The target was DNA repair protein RecO from the FCB group.

Target sequence: MLRRVRWSESSLILTLYSLDHGRISVMARGALRPRSPFYGSLELLSMSDITLSRREGREMDTATEASVIRHYESIRTDPLAFAHSCLFVEWLLFSVTGSEPSHPMFHLIGSVLDNFAMGPPFWPVLCSGIEKALRLSGFAMEIDRCVRCGGDPSDSLLWDPAGGGRVCRGCALGSEKEIPAGILVFFRKTRSSPLEEVRKIGLWKGGYRLCFDLLRDFAEIHMDRRMRLRSLSVLEDLEK

Starting nanobody, numbered sequentially along the chain: EVQLVESGGGLVQAGGSLRLSCVASGIDIDDTWMAWYRQPPGNERDWVATIFGSFIFYADSVKGRFTVSRDNAKNTLYLQMNSLEPEDTATYYCWDPENRIWGQGTLVTVSS

All structures and binding effects were predicted computationally, without experimental measurement.

The first mutant was p.Asp30Leu+p.Phe52Leu. In the nanobody, CDR1 Asp30 had grazed target Arg6, and CDR2 Phe52 had rested against target Leu44 and Phe82. Predicted affinity fell far below that of the parent sequence. Leu30 packed against Arg6 and Leu52 kept both partners, while nanobody Asp28 gained a salt bridge to Arg6. Nanobody Arg70 came close to target Arg4, so repulsion may have contributed, as may the loss of an aromatic ring.

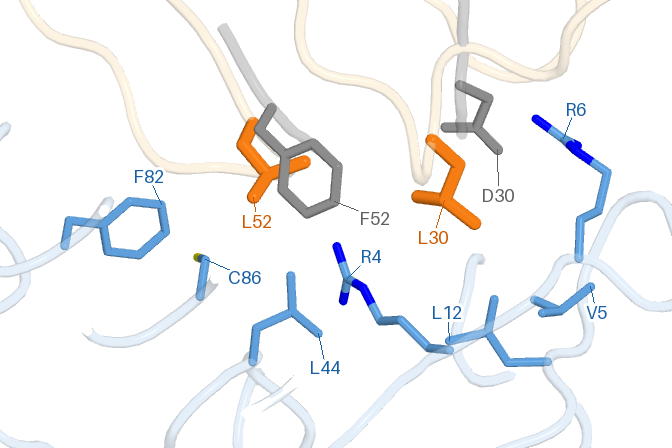
p.Asp30Leu+p.Phe52Leu near target Arg6, Leu44 and Phe82, with old side chains gray, new ones orange and target residues blue. Throughout, dashed lines are the polar contacts of just the one model drawn; only those that persist from model to model count as bonds in the text.

In p.Phe55Leu+p.Phe57Arg, two CDR2 rings were replaced. Phe55 had touched target Leu44, Arg76 and Phe82, and Phe57 had covered target residues Arg76 through Pro79 as well as Phe82. Computed affinity declined steeply. No reliable binding pose emerged, perhaps because a smaller side chain and a charged one covered this surface poorly.

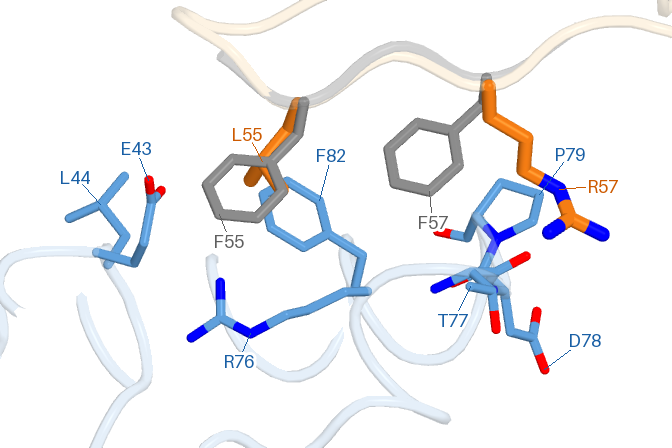
p.Phe55Leu+p.Phe57Arg overlaid on the earlier pose, near target Leu44, Arg76 and Phe82.

The mutant p.Phe57Met+p.Glu98Leu removed the same Phe57 ring together with CDR3 Glu98, which had lain against target Arg228 and Arg230 and formed a salt bridge with the former. According to the structural model, the edits greatly decreased binding. The nanobody could not be placed with confidence, and lost ring packing could not be separated from lost charge pairing.

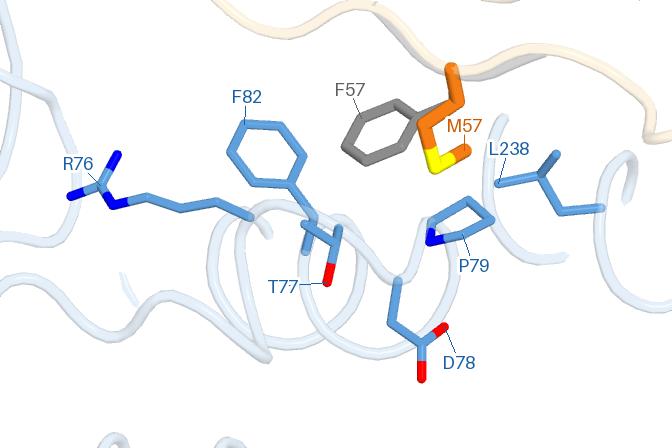
p.Phe57Met overlaid on the earlier pose, near target Arg76, Pro79 and Phe82.

The edit p.Asp31Tyr replaced a CDR1 residue that had held target Arg230 through a salt bridge and a backbone hydrogen bond. Binding was predicted to deteriorate. Tyr31 instead packed against and hydrogen-bonded to target Arg4, which apparently did not compensate for releasing Arg230.

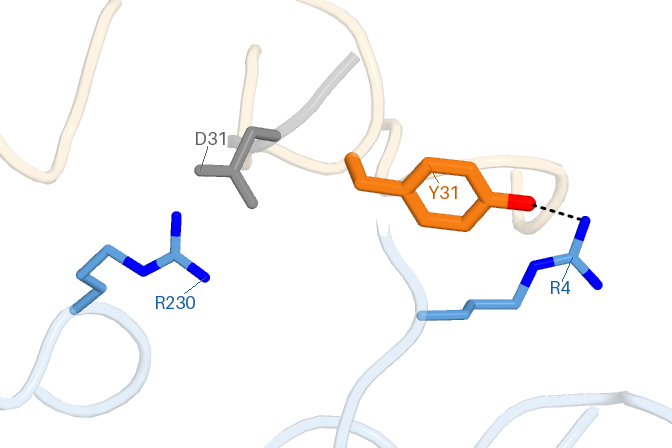
p.Asp31Tyr with target Arg4 and Arg230.

The mutant p.Gly53Asp+p.Ser54Thr altered two CDR2 residues that had made no stable target contact. Its predicted affinity exceeded that of the parent sequence, which it replaced. Asp53 formed a salt bridge with target Arg4 and packed against Leu44, Thr54 brushed Arg4, and nanobody Phe52 reached target Cys86. The new charge pair was a plausible cause, although neither edit was tested alone.

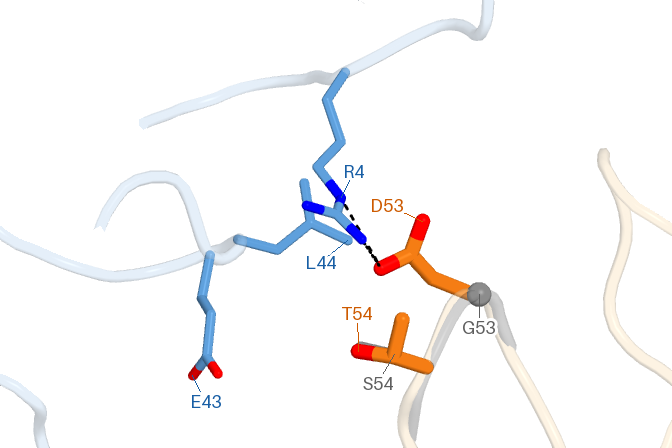
p.Gly53Asp+p.Ser54Thr near target Arg4, Glu43 and Leu44.

In the new parent sequence, p.Asp30Ala+p.Phe57Leu removed a salt bridge from Asp30 to target Arg6 and the ring spanning target Arg76 through Pro79 and Phe82. Modelled affinity declined sharply. The pose became uncertain, and either the missing charge or the smaller packing surface could have been responsible.

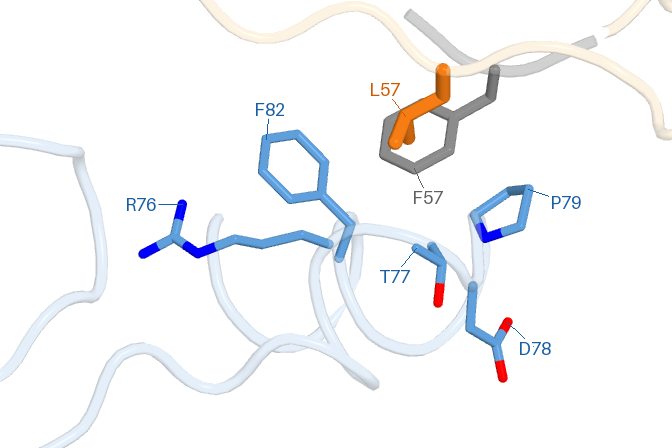
p.Phe57Leu near target Arg76, Pro79 and Phe82.

The mutant p.Asp31Glu+p.Trp33Met changed CDR1. The Asp31 backbone had hydrogen-bonded to target Arg230, while Trp33 had contacted target Phe82, Ala83, Cys86, Arg230, Ser231 and Val234, with a hydrogen bond to Ser231. In the model, these edits greatly decreased binding. No dependable pose was found. A flexible methionine may have filled the indole's broad site poorly, but an effect of Glu31 could not be excluded.

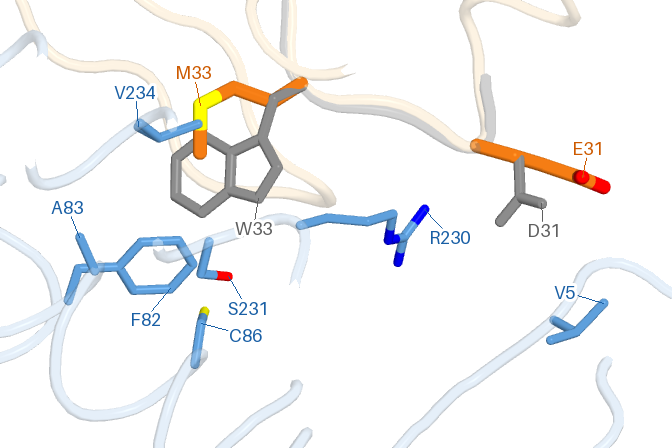
p.Asp31Glu+p.Trp33Met overlaid on the earlier pose, near target Phe82, Cys86, Arg230 and Val234.

The edit p.Ile56Thr concerned a CDR2 residue with no persistent target contact. Predicted binding remained essentially unchanged, and the edit was not retained. Thr56 also stayed clear of the target, which probably explained the tolerance.

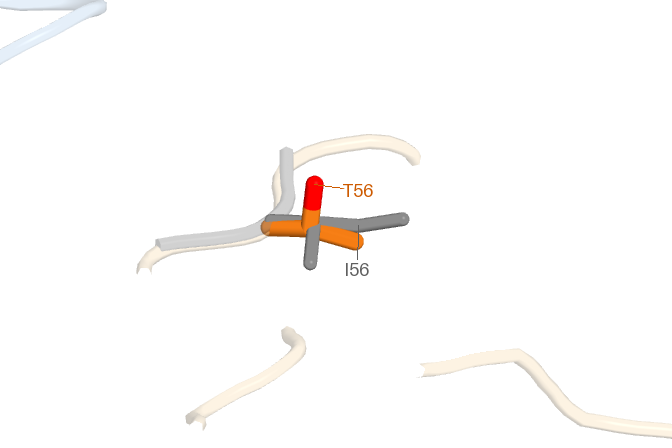
p.Ile56Thr, with no target residue close enough to be drawn.

With p.Phe55Trp, the CDR2 ring lying against target Arg76 and Phe82 was enlarged. Predicted affinity trailed that of the parent sequence by a wide margin. Trp55 kept both partners and added target Glu43 and Leu44, so the contacts did not explain the loss, although the bulky indole may have fitted awkwardly.

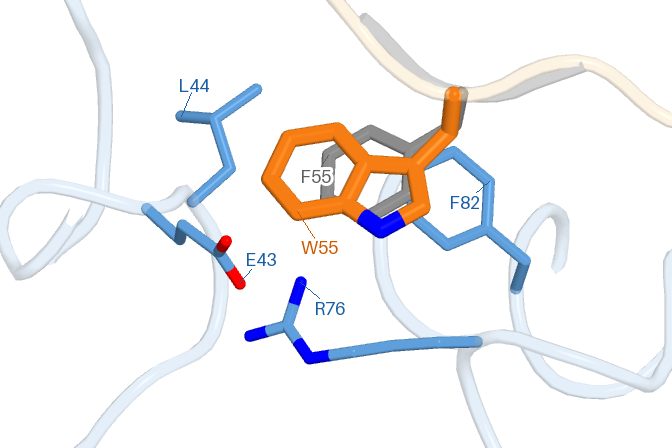
p.Phe55Trp among target Glu43, Leu44, Arg76 and Phe82.

The edit p.Glu98Arg reversed the charge of the CDR3 residue that had paired with target Arg228 and leaned on Arg230. Computed affinity dropped steeply. The model settled on no credible pose, consistent with repulsion between the new arginine and those of the target.

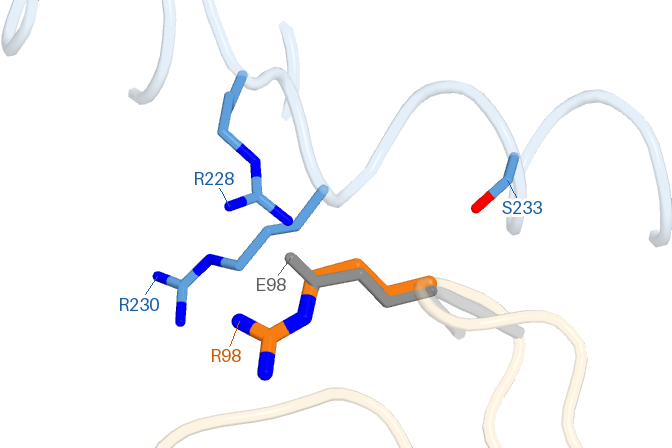
p.Glu98Arg near target Arg228, Arg230 and Ser233.

In p.Trp95Arg, the replaced CDR3 residue had hydrogen-bonded to target Asp237. According to the structural model, the edit increased binding, and it was carried forward. Arg95 formed a salt bridge with Asp237. This charge pairing apparently outweighed the loss of contacts from nanobody Trp33 to target Ser231 and of the bridge from nanobody Glu98 to target Arg228.

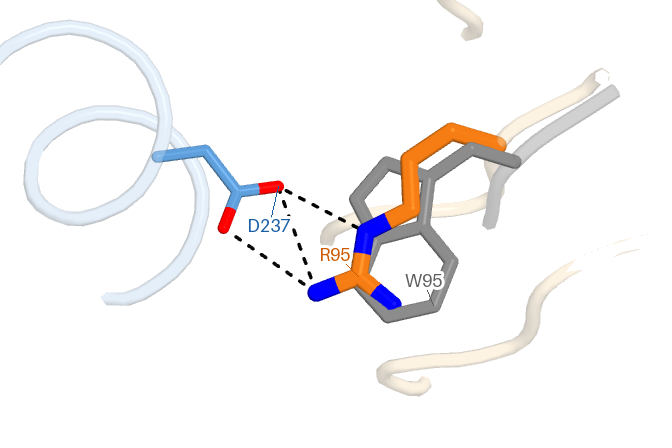
p.Trp95Arg beside target Asp237.

The edit p.Phe55Lys replaced the ring that now touched target Leu44, Arg76 and Phe82. Binding was expected to stay about the same, and the parent sequence was kept. Lys55 lost Leu44 but packed against Arg76 and Phe82 and hydrogen-bonded to the Arg76 backbone. Its long aliphatic stem and polar tip may together have substituted for the ring.

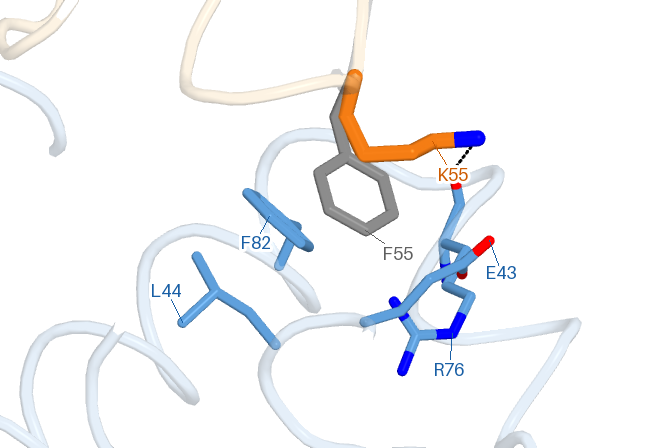
p.Phe55Lys near target Glu43, Leu44, Arg76 and Phe82.

The mutant p.Trp33Phe+p.Asp53Gly shrank the CDR1 ring on target Phe82, Ala83, Cys86 and Val234 and removed the CDR2 side chain that had engaged target Arg4 and Leu44. Its predicted affinity trailed that of the parent sequence. Phe33 kept all its partners except Ala83, whereas Gly53 made no stable contact. Both reduced packing and the lost Arg4 salt bridge may have mattered.

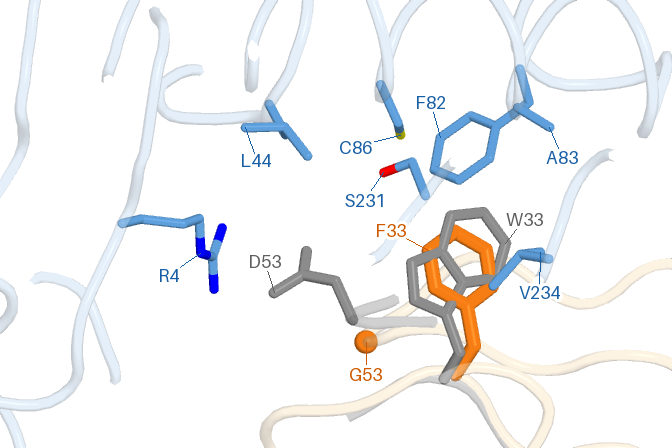
p.Trp33Phe+p.Asp53Gly near target Arg4, Leu44, Phe82, Ala83 and Val234.

In p.Asp31Tyr+p.Phe57Gln, the original residues had supplied the backbone hydrogen bond to target Arg230 and the cover over target Arg76 through Pro79 and Phe82, respectively. Modelled affinity declined severely. Tyr31 preserved that bond, touched target Val5 and hydrogen-bonded to the Arg6 backbone, but Gln57 reached only Thr77 and Pro79. The reduced cover probably added to a penalty from Tyr31, which had been unfavorable alone in the starting sequence.

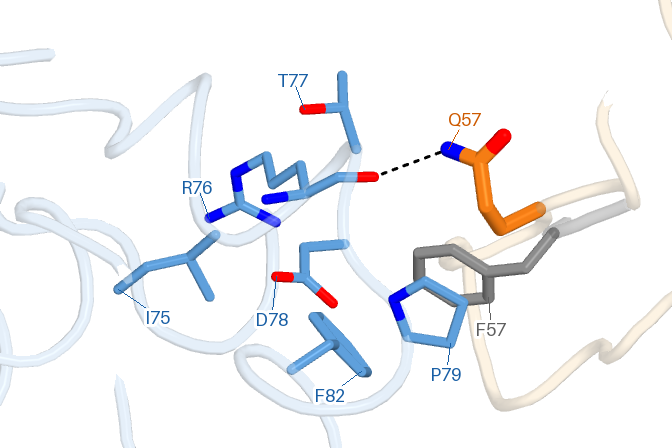
p.Phe57Gln near target Arg76, Thr77, Pro79 and Phe82.

The edit p.Phe55Tyr added a hydroxyl to the CDR2 ring contacting target Leu44, Arg76 and Phe82. In the model, it increased binding, and the mutant became the parent sequence. Tyr55 retained those contacts, packed against and hydrogen-bonded to target Arg4 and Glu43, and bonded to the Leu44 backbone. Nanobody Thr54 also gained a hydrogen bond to Arg4. Tyrosine seemed to satisfy these polar groups while preserving the ring's fit, without the bulk of tryptophan.

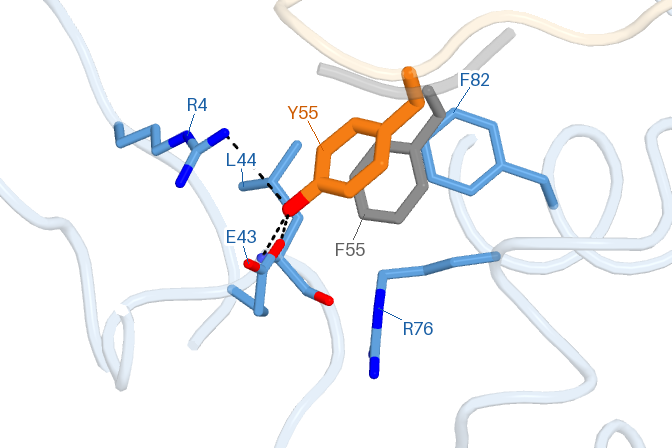
p.Phe55Tyr among target Arg4, Glu43, Leu44, Arg76 and Phe82.

The edit p.Thr32Lys changed a CDR1 residue that had only skimmed target Arg230. Predicted binding persisted at about the same level, and the edit was not adopted. Lys32 remained equally peripheral, probably limiting any repulsion, while nanobody Phe52 gained contact with target Leu44.

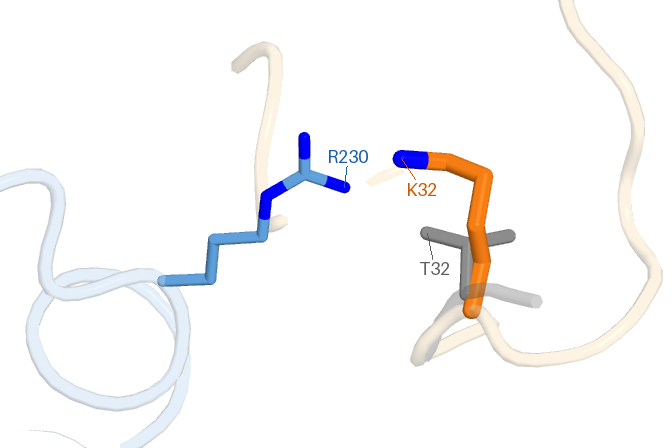
p.Thr32Lys near target Arg230.

With p.Phe57Ile, the CDR2 ring over target Arg76 through Pro79 and Phe82 was replaced on its own. Predicted affinity fell below that of the parent sequence. Ile57 lost Asp78 but kept the other partners, nanobody Phe52 touched target Cys86, and nanobody Arg95 approached the like-charged target Lys240. A branched side chain probably covered this surface less well than a flat ring, consistent with the losses in every other mutant lacking Phe57.

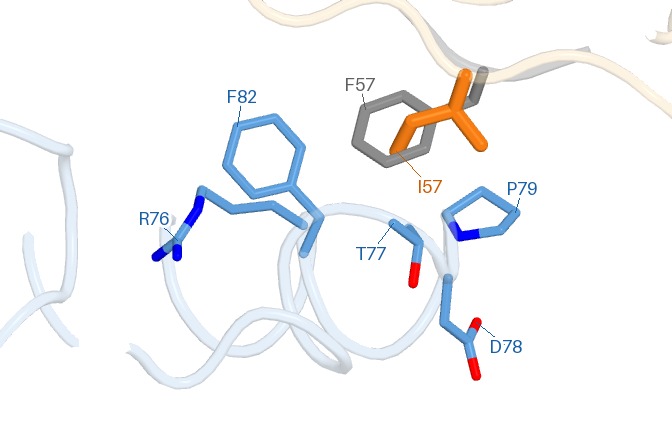
p.Phe57Ile near target Arg76, Asp78, Pro79 and Phe82.

The best design carried p.Gly53Asp+p.Ser54Thr+p.Phe55Tyr+p.Trp95Arg. It had a confidently modelled interface and was predicted to bind far better than the starting nanobody.

Final sequence: EVQLVESGGGLVQAGGSLRLSCVASGIDIDDTWMAWYRQPPGNERDWVATIFDTYIFYADSVKGRFTVSRDNAKNTLYLQMNSLEPEDTATYYCRDPENRIWGQGTLVTVSS

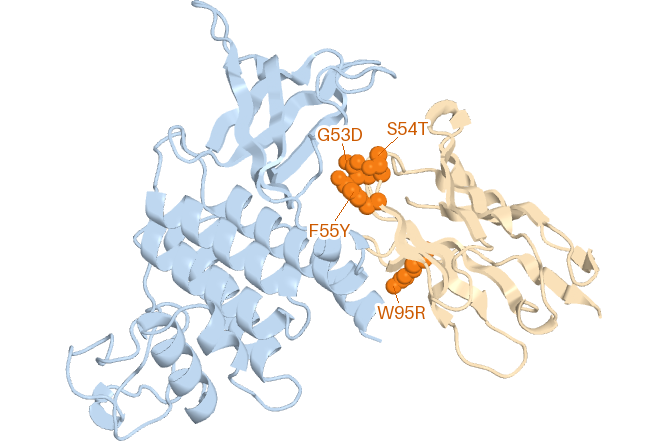
The final complex, with the target pale blue, the nanobody pale orange and side chains differing from the start shown as orange spheres.

Overall, the predictions favored an aromatic center around target Phe82, formed by nanobody Trp33, Phe52, Tyr55 and Phe57. Position 57 did best with phenylalanine, and position 55 with tyrosine, which combined packing with hydrogen bonds to target Arg4, Glu43 and Leu44. Support for Trp33 and Phe52 was less direct, since they were changed only in double mutants.

Around this center, the models favored complementary charges: nanobody Asp53 at target Arg4, Asp30 at Arg6, Glu98 at Arg230 and Arg95 at Asp237, with Asp31 hydrogen-bonding to Arg230 through its backbone. Positions 32 and 56 tolerated the substitutions tried. The predictions argued against nonaromatic residues at 57, tryptophan at 55, tyrosine at 31 and a positive charge at 98.